# Designing a minibinder for a bacterial acetyltransferase

The target was a bacterial GNAT family N-acetyltransferase, and the binder was an 81-residue minibinder.

Target sequence: MRIFAISCSMCSTADQTRDDGYVLSFDPDRLDVAMIWMQLRDEYWSPKIRRDIVEKAIAGSVVAGVYLKPGEQVGYTRVVTDKACFAWVCDIFVLEAHRGKGLAKWMVRSMHEHPEHLTIRKWVLGTRSAHEVYRACGYSGLAKPEMWMERVLPPESWQE

Starting binder sequence: NSSGGGSPLSEEEREAIRRTFKGLIDKLANVPFKSEEMKEARIEYLQRHYDNAEQLMEEGDYKEIAEEFIPALEEQLKALQ

Computed backbone of the complex, before any changes:
Amino acid sequence: MRIFAISCSMCSTADQTRDDGYVLSFDPDRLDVAMIWMQLRDEYWSPKIRRDIVEKAIAGSVVAGVYLKPGEQVGYTRVVTDKACFAWVCDIFVLEAHRGKGLAKWMVRSMHEHPEHLTIRKWVLGTRSAHEVYRACGYSGLAKPEMWMERVLPPESWQE
Amino acid sequence: NSSGGGSPLSEEEREAIRRTFKGLIDKLANVPFKSEEMKEARIEYLQRHYDNAEQLMEEGDYKEIAEEFIPALEEQLKALQ
């Protein structure tokens, strides 16, 4: 017998707390969407992204935030996934004042360890300069980069 | 970790929270708006922090910090409206 709607999915969103006061939560209702949008529009991978696209992306993804009690959000990550086979980790940031405390690794590890994600066999991400952070989480360069292709839309479709 | 262990915040934790509030207020002070949508997002962000600070007034561990920053958050919100 399985009681998924009651115990597994609801319990798996329970907050995680570190001894130094940071809290990690998968609850999208806790997200500071205004802050996330202001940060993402300044990132190299999403310059001038429209807020409606950020909101749509949140709604269609698994998200996590890191908070400093009582509710100040200081970190964010988003995973595009079917929760079964494939995941794309994206939009990771930690506010500058809170960097160097392992928060990005904590978010990524928590996504890997999430009970609903245990059958995902392939996790991918792209990074300009944070390779050592993700190697510490088990990522490596693509084994067969020639098997990957991309289609890139013009910025006008998603920029302000 | 204990969900019921409400230990007082360490001085390091209190100082980290102060830096967050100060950084927020300083970063957002006098930043020009490029669009009405950006102004609305800033109001929303400040309002969230104001609401969080009001909740801290009810918690002994955080009350002193909240009292320090509520007036500045009110001033920022008033200036935007």
């Amino acid at each position: 017998m399985r009681i998924f709607a009651i115990s597994c999915s609801m319990c798996s969103t329970a907050d995680q707390t570190r001894d130094d006061g940071y809290v990690l939560s998968f609850d999208p209702d806790r997200l500071d969407v205004a802050m996330i949008w202001m940060q993402l529009r300044d990132e190299y991978w999403s310059p001038k992204i429209r807020r409606d696209i950020v909101e749509k992306a949140i709604a269609g993804s698994v998200v996590a935030g890191v908070y400093l009690k009582p509710g100040e959000q200081v970190g964010y990550t988003r995973v595009v996934t079917d929760k079964a086979c494939f995941a794309w980790v994206c939009d990771i940031f930690v506010l500058e004042a809170h960097r160097g405390k392992g928060l990005a690794k904590w978010m990524v590890r928590s996504m890997h360890e999430h009970p609903e994600h245990l059958t995902i066999r392939k996790w991918v991400l792209g990074t300009r300069s944070a390779h050592e952070v993700y190697r510490a989480c088990g990522y490596s360069g693509l084994a067969k980069p020639e098997m990957w292709m991309e289609r890139v839309l013009p910025p006008e479709s998603w920029q302000e | 970790n204990s969900s019921g262990g409400g230990s007082p915040l360490s001085e390091e934790e209190r100082e980290a929270i102060r830096r967050t509030f100060k950084g927020l207020i300083d970063k957002l002070a006098n930043v020009p708006f490029k669009s009405e949508e950006m102004k609305e997002a800033r109001i929303e962000y400040l309002q969230r922090h104001y609401d969080n600070a009001e909740q801290l007034m009810e918690e002994g561990d955080y009350k002193e910090i909240a009292e320090e920053f509520i007036p500045a958050l009110e001033e920022q919100l008033k200036a935007l409206q």

Every structure and binding outcome here came from prediction, and none was measured.

## Charged positions on the two helices

The first step combined E13Q in the binder's helix 1 with H49R in helix 2, and the variant was predicted to gain affinity for the target. The starting design could not be placed reliably, but now R49 lay against target E72 and formed salt bridges with it and with target D32. Q13 made no lasting contact. Arginine suits such an acidic patch, although the joint change left the credit unassigned. This variant became the working design.

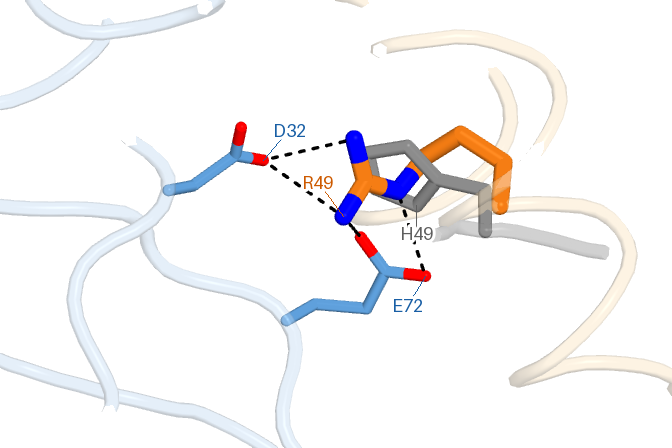
H49R beside target D32 and E72, with the old side chain gray, the new one orange and target residues blue. In every panel, a dashed line is a polar contact in that particular model; the text goes by what most predictions agree on, which may be fewer bonds.

The next step was N30E in helix 1, and according to the prediction, the variant bound better than the working design. N30 had made no stable contact. E30 sat near the like charge of target D42, and binder R48 lost its salt bridge to target D32, so the contacts did not explain the gain. N30E was carried forward.

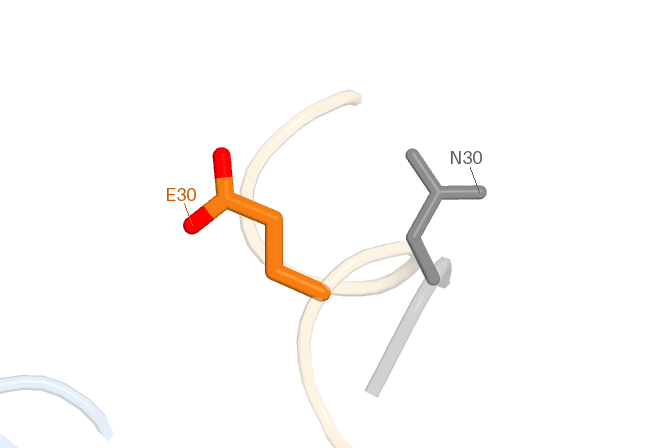
N30E, with the old binder laid onto the new pose and no target residue close enough to draw.

For E37F in helix 2, the computed outcome was a large loss relative to the working design. E37 had only grazed target R51, yet with phenylalanine the binder had no dependable pose. An acid may suit the neighborhood of an arginine better than an aromatic ring does, but so faint a contact hardly accounted for the size of the loss.

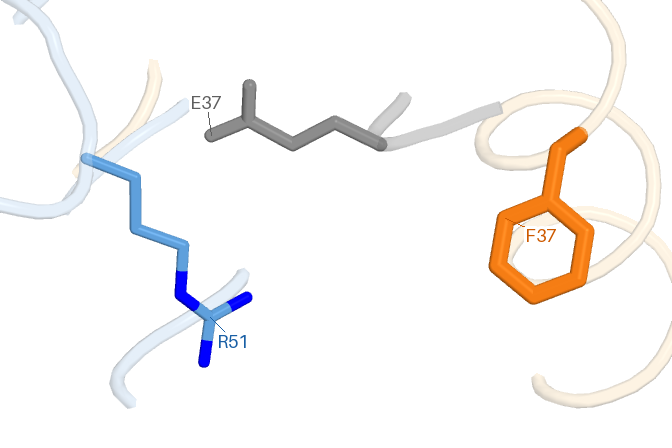
E37F near target R51, with the variant laid onto the earlier design's pose.

With E44Q, also in helix 2, the modelled complex held together far less tightly than that of the working design. E44 had rested against target A34 and formed a salt bridge with target R51, whereas the variant could not be placed with confidence. Glutamine keeps roughly the shape of glutamate without its charge, which suggested that the charge mattered here.

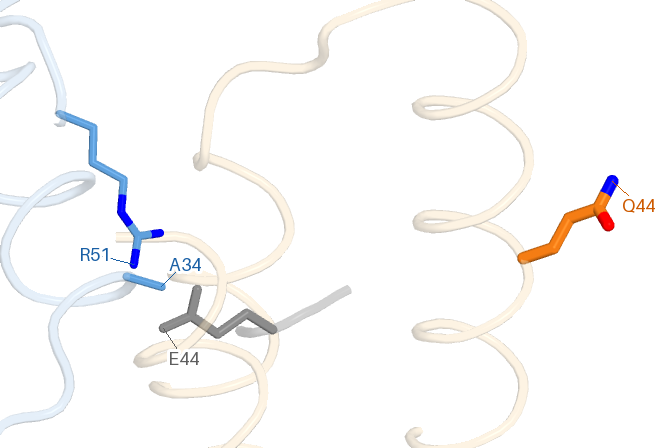
E44Q near target A34 and R51, with the variant laid onto the earlier design's pose.

## Contacts with target L95, K69 and L68

Introducing L24W into helix 1 brought a steep decline in predicted binding. L24 had leaned on target L95, while the tryptophan met target M38 instead. Binder R48 regained its salt bridge to target D32, and E30 was no longer close to target D42, but these apparently favorable changes did not rescue the variant. The large ring probably fitted poorly where leucine had sat.

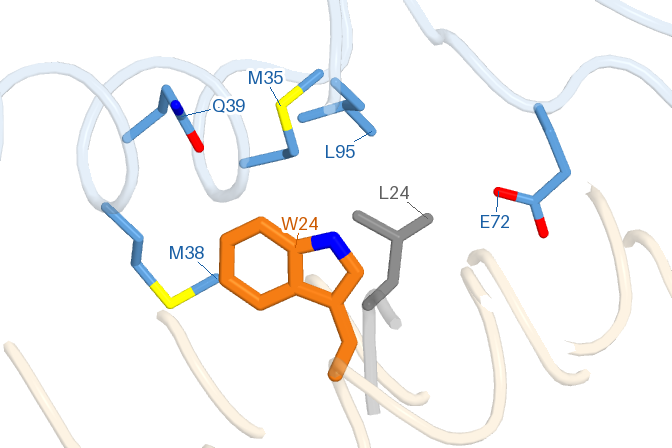
L24W among target M35, M38, Q39, E72 and L95.

When introduced into a binder loop, Y62E severely impaired predicted binding. Y62 had lain against target K69, but the glutamate found no steady partner, even though its charge might have suited a lysine. The pose shifted, and binder Q13, T20 and F21 lost contacts with target D20, H98 and E72, respectively. The tyrosine ring may have helped hold the whole binder in position.

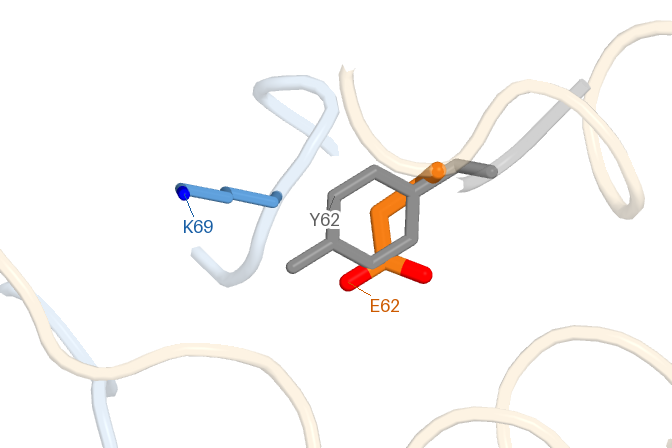
Y62E near target K69.

The Q13L variant, changed in helix 1, was expected to gain a great deal of affinity. In the working design, Q13 had touched target D20 and hydrogen-bonded to its backbone. Leucine settled against target L68 instead, while binder I17 gained contact with target K69 and binder E37 with target W37. Pairing two nonpolar side chains plausibly seated the binder better. Q13L joined the working design.

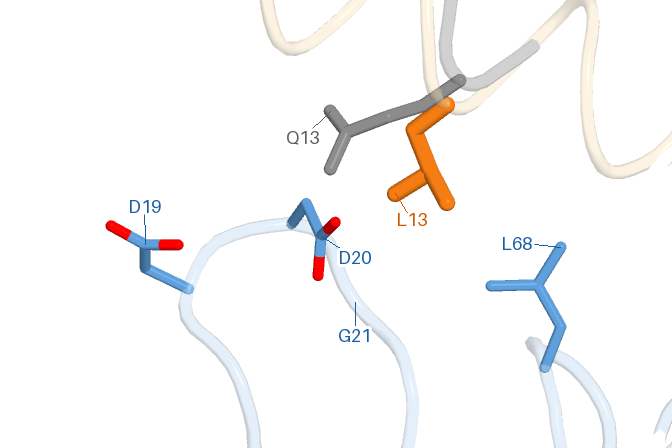
Q13L with target D19, D20, G21 and L68.

## Helix 1 beside target P70 and E72

The following step made F21M, and according to the prediction, the variant bound worse than the working design. F21 had covered target P70 and E72, but methionine kept only the E72 contact. Binder R48 gained a hydrogen bond to the backbone of target G71, which did not compensate. A flat aromatic ring often sits well against proline, and the flexible methionine seemed a poorer match.

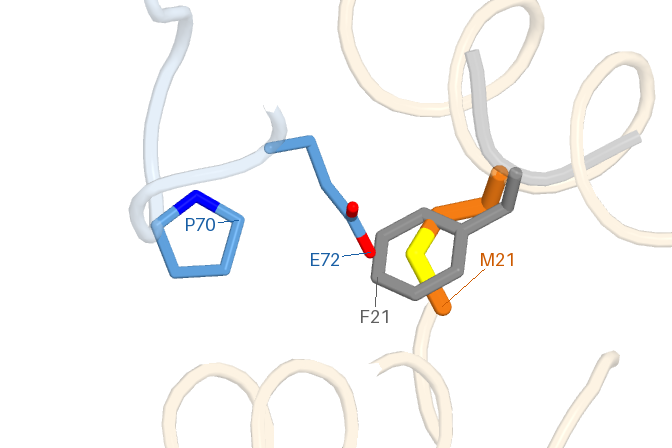
F21M beside target P70 and E72.

For F21Y, the computed outcome against the working design was a heavy loss. Tyrosine stayed against target E72 and added a hydrogen bond to it, but gave up the contact that phenylalanine had made with target P70. An aromatic ring alone was therefore not enough. Both replacements had lost P70, suggesting that this contact was worth more than the new hydrogen bond.

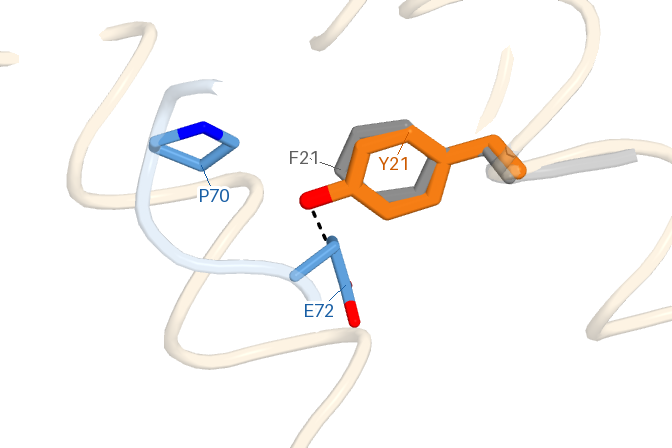
F21Y beside target P70 and E72.

With T20I, the modelled complex was much less tight than that of the working design. T20 had touched target E72 and hydrogen-bonded to target H98. Isoleucine touched both, plus target V74, but had no hydroxyl for the bond. Binder I17, F21 and L24 lost contact with target L68, P70 and L95, respectively, although R48 gained a salt bridge to target D32 and a hydrogen bond to the target's G71 backbone. The smaller, polar threonine apparently let helix 1 sit properly.

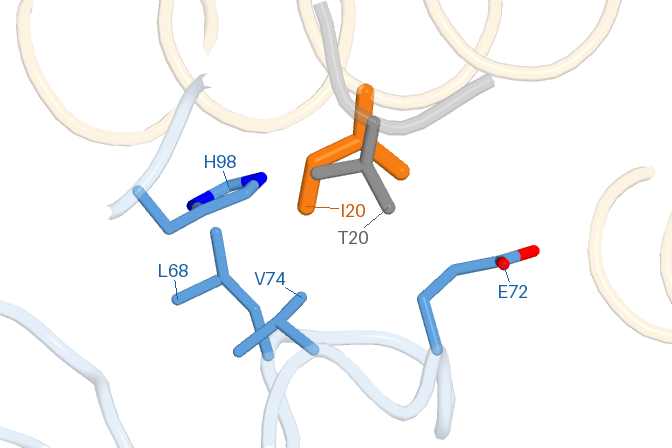
T20I among target L68, E72, V74 and H98.

## Along helix 1 and across to helix 2

Introducing P8S at the start of helix 1 produced no real shift in predicted binding. Neither proline nor serine made a persistent contact with the target, which probably explained the tolerance. The working design kept P8.

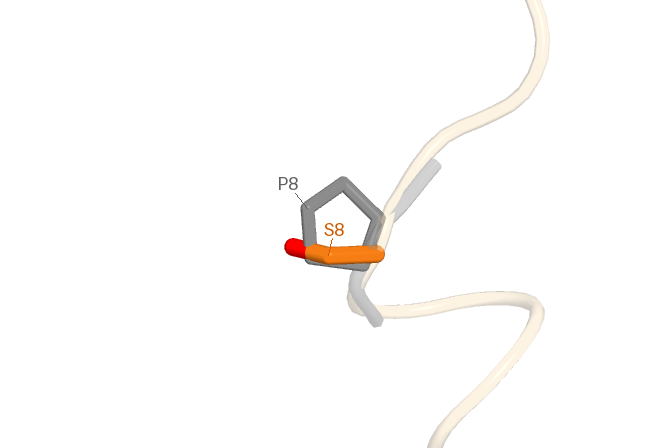
P8S, with no target residue close enough to draw.

When introduced together, L24R in helix 1 and Q55T in helix 2 greatly impaired predicted binding. R24 kept the leucine's contact with target L95 and also reached target M35, while T55 touched target P70 as Q55 had. Binder F21 lost P70, and R48 gained a hydrogen bond to the target's G71 backbone. A charge between nonpolar side chains could have been costly, but neither substitution was tested alone.

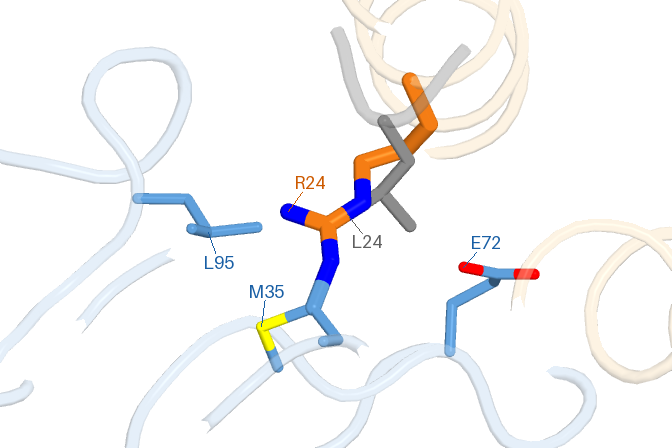
L24R with target M35, E72 and L95.

A variant carrying both L13Q and F21Y in helix 1 was predicted to lose much of its affinity. L13 had met target L68, and F21 target P70 and E72, but no reliable pose emerged after the change. This agreed with the earlier steps, in which glutamine at 13 and tyrosine at 21 had each fared far worse than the residues they replaced here.

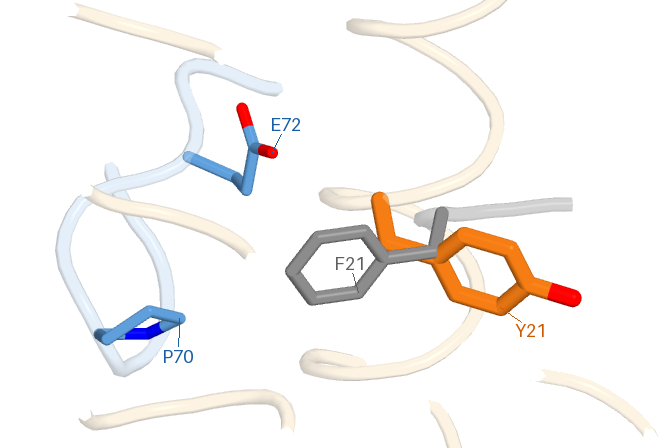
F21Y near target P70 and E72, with the variant laid onto the earlier design's pose.

Next came N52Q in helix 2, and according to the prediction, the variant bound far worse than the working design. N52 had touched target P70 and E72 and hydrogen-bonded to E72. The longer glutamine kept P70 but bonded to the target's G71 backbone instead. Binder T20, M38 and Y45 gained contacts with target H98, R41 and D32, respectively, while I17 lost target K69 and F21 lost both P70 and E72. One extra methylene seemed enough to disturb this closely fitted region.

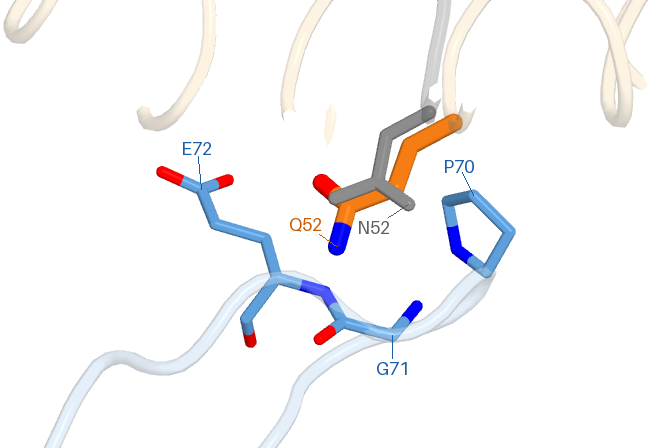
N52Q beside target P70, G71 and E72.

## Around target L68 and M38

For A16E in helix 1, the computed outcome was a loss relative to the working design. A16 had only brushed target Y22, L68 and H98, whereas glutamate formed a salt bridge with target K101. The new contact did not explain the decline, though a larger, charged side chain may have been awkward beside those partly nonpolar neighbors.

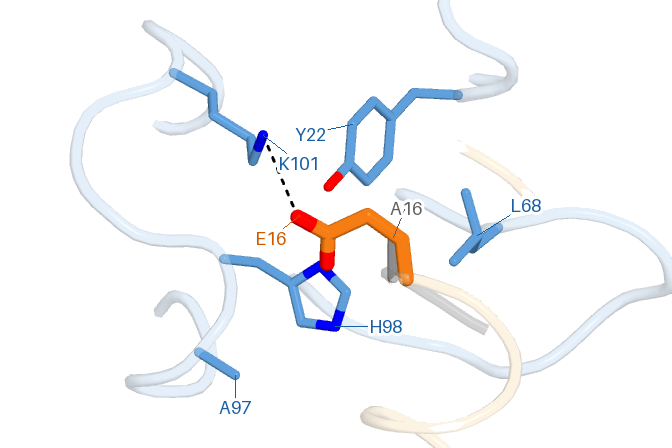
A16E among target Y22, L68, A97, H98 and K101.

With L13Q in helix 1 and V31F in the following loop, the modelled complex was less tight than that of the working design. Q13 touched target Y22 in place of L68, and F31 added target W37 to the valine's contact with target M38. Binder I17, T20 and F21 lost target K69, E72 and P70, respectively, while R48 gained a hydrogen bond to the target's G71 backbone. Given the large earlier gap between glutamine and leucine at 13, L13Q could account for the loss, so V31F was not necessarily harmful.

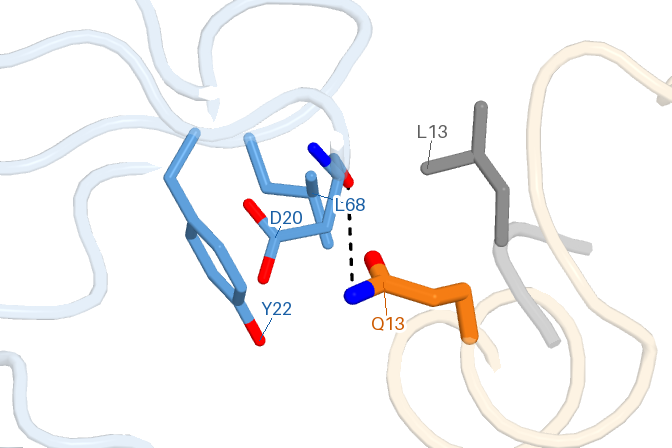
L13Q with target D20, Y22 and L68.

Introducing L13P led to a decline in predicted binding. Leucine had rested against target L68, but proline kept no steady contact. Binder E37 also lost target W37, and Y62 lost target K69. Proline lacks both the reach of leucine and the backbone NH that supports a helix, and either difference could have contributed.

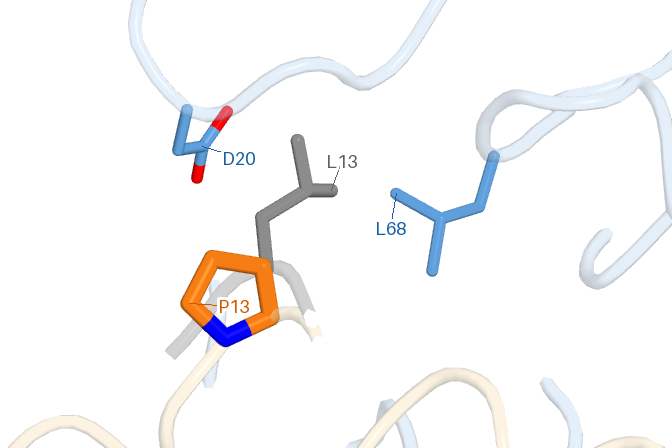
L13P near target D20 and L68.

When introduced together, F21L in helix 1 and Y45D in helix 2 drastically impaired predicted binding. F21 had covered target P70 and E72, and Y45 had lain across target A34, M35 and M38. The variant had no trustworthy pose. Both aromatic rings were gone and an acid had replaced a residue facing a nonpolar patch, but the share of each substitution remained unknown.

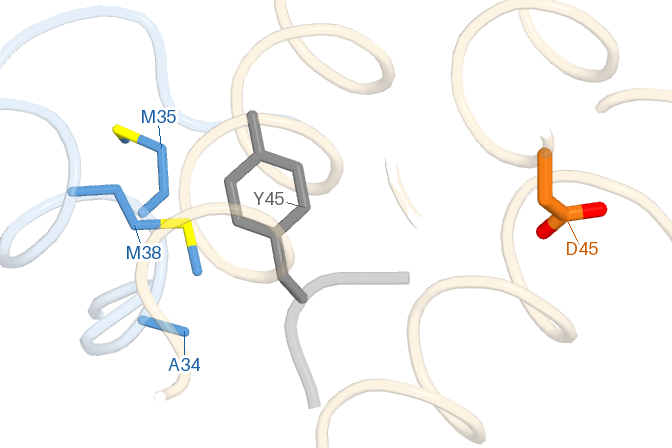
Y45D near target A34, M35 and M38, with the variant laid onto the earlier design's pose.

## The whole interface

The best design overall was the one reached with Q13L, which differed from the start by E13L, N30E and H49R. It had a confidently modelled interface and was predicted to bind far better than the starting design.

Final binder sequence: NSSGGGSPLSEELREAIRRTFKGLIDKLAEVPFKSEEMKEARIEYLQRRYDNAEQLMEEGDYKEIAEEFIPALEEQLKALQ

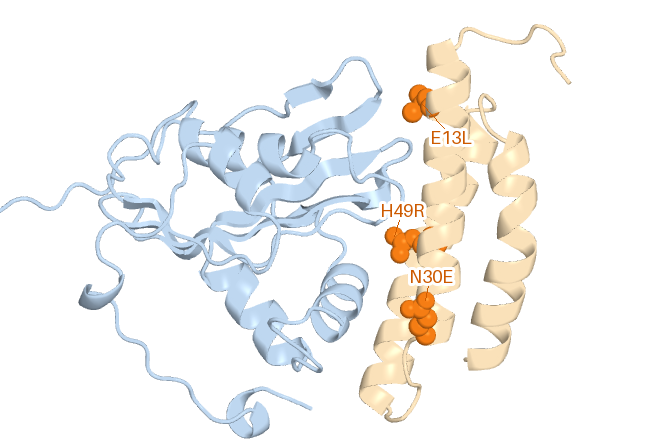
The final complex, with the target pale blue, the binder pale orange and side chains that differ from the start shown as orange spheres.

The predictions favored nonpolar side chains of the right shape at several binder positions: leucine at 13 against target L68, phenylalanine at 21 against target P70 and E72, and leucine at 24 against target L95. They also favored tyrosine at 62 against target K69. Binder Y45 covered target A34, M35 and M38, although it was never changed alone.

Among polar positions, the predictions favored a short threonine at 20 and a short asparagine at 52, hydrogen-bonded to target H98 and E72, respectively, and glutamate at 44 paired with target R51. Binder R49 complemented target D32 and E72, though its benefit was not isolated. Glutamate was also preferred at binder positions 30 and 37, for less clear reasons.

The changes to avoid, by these predictions, were enlarging binder residues 16, 20, 24 or 52, removing the charge at 44, and giving up the nonpolar contacts at 13, 21 or 62. A new hydrogen bond or salt bridge was not enough when it came at the expense of the existing fit.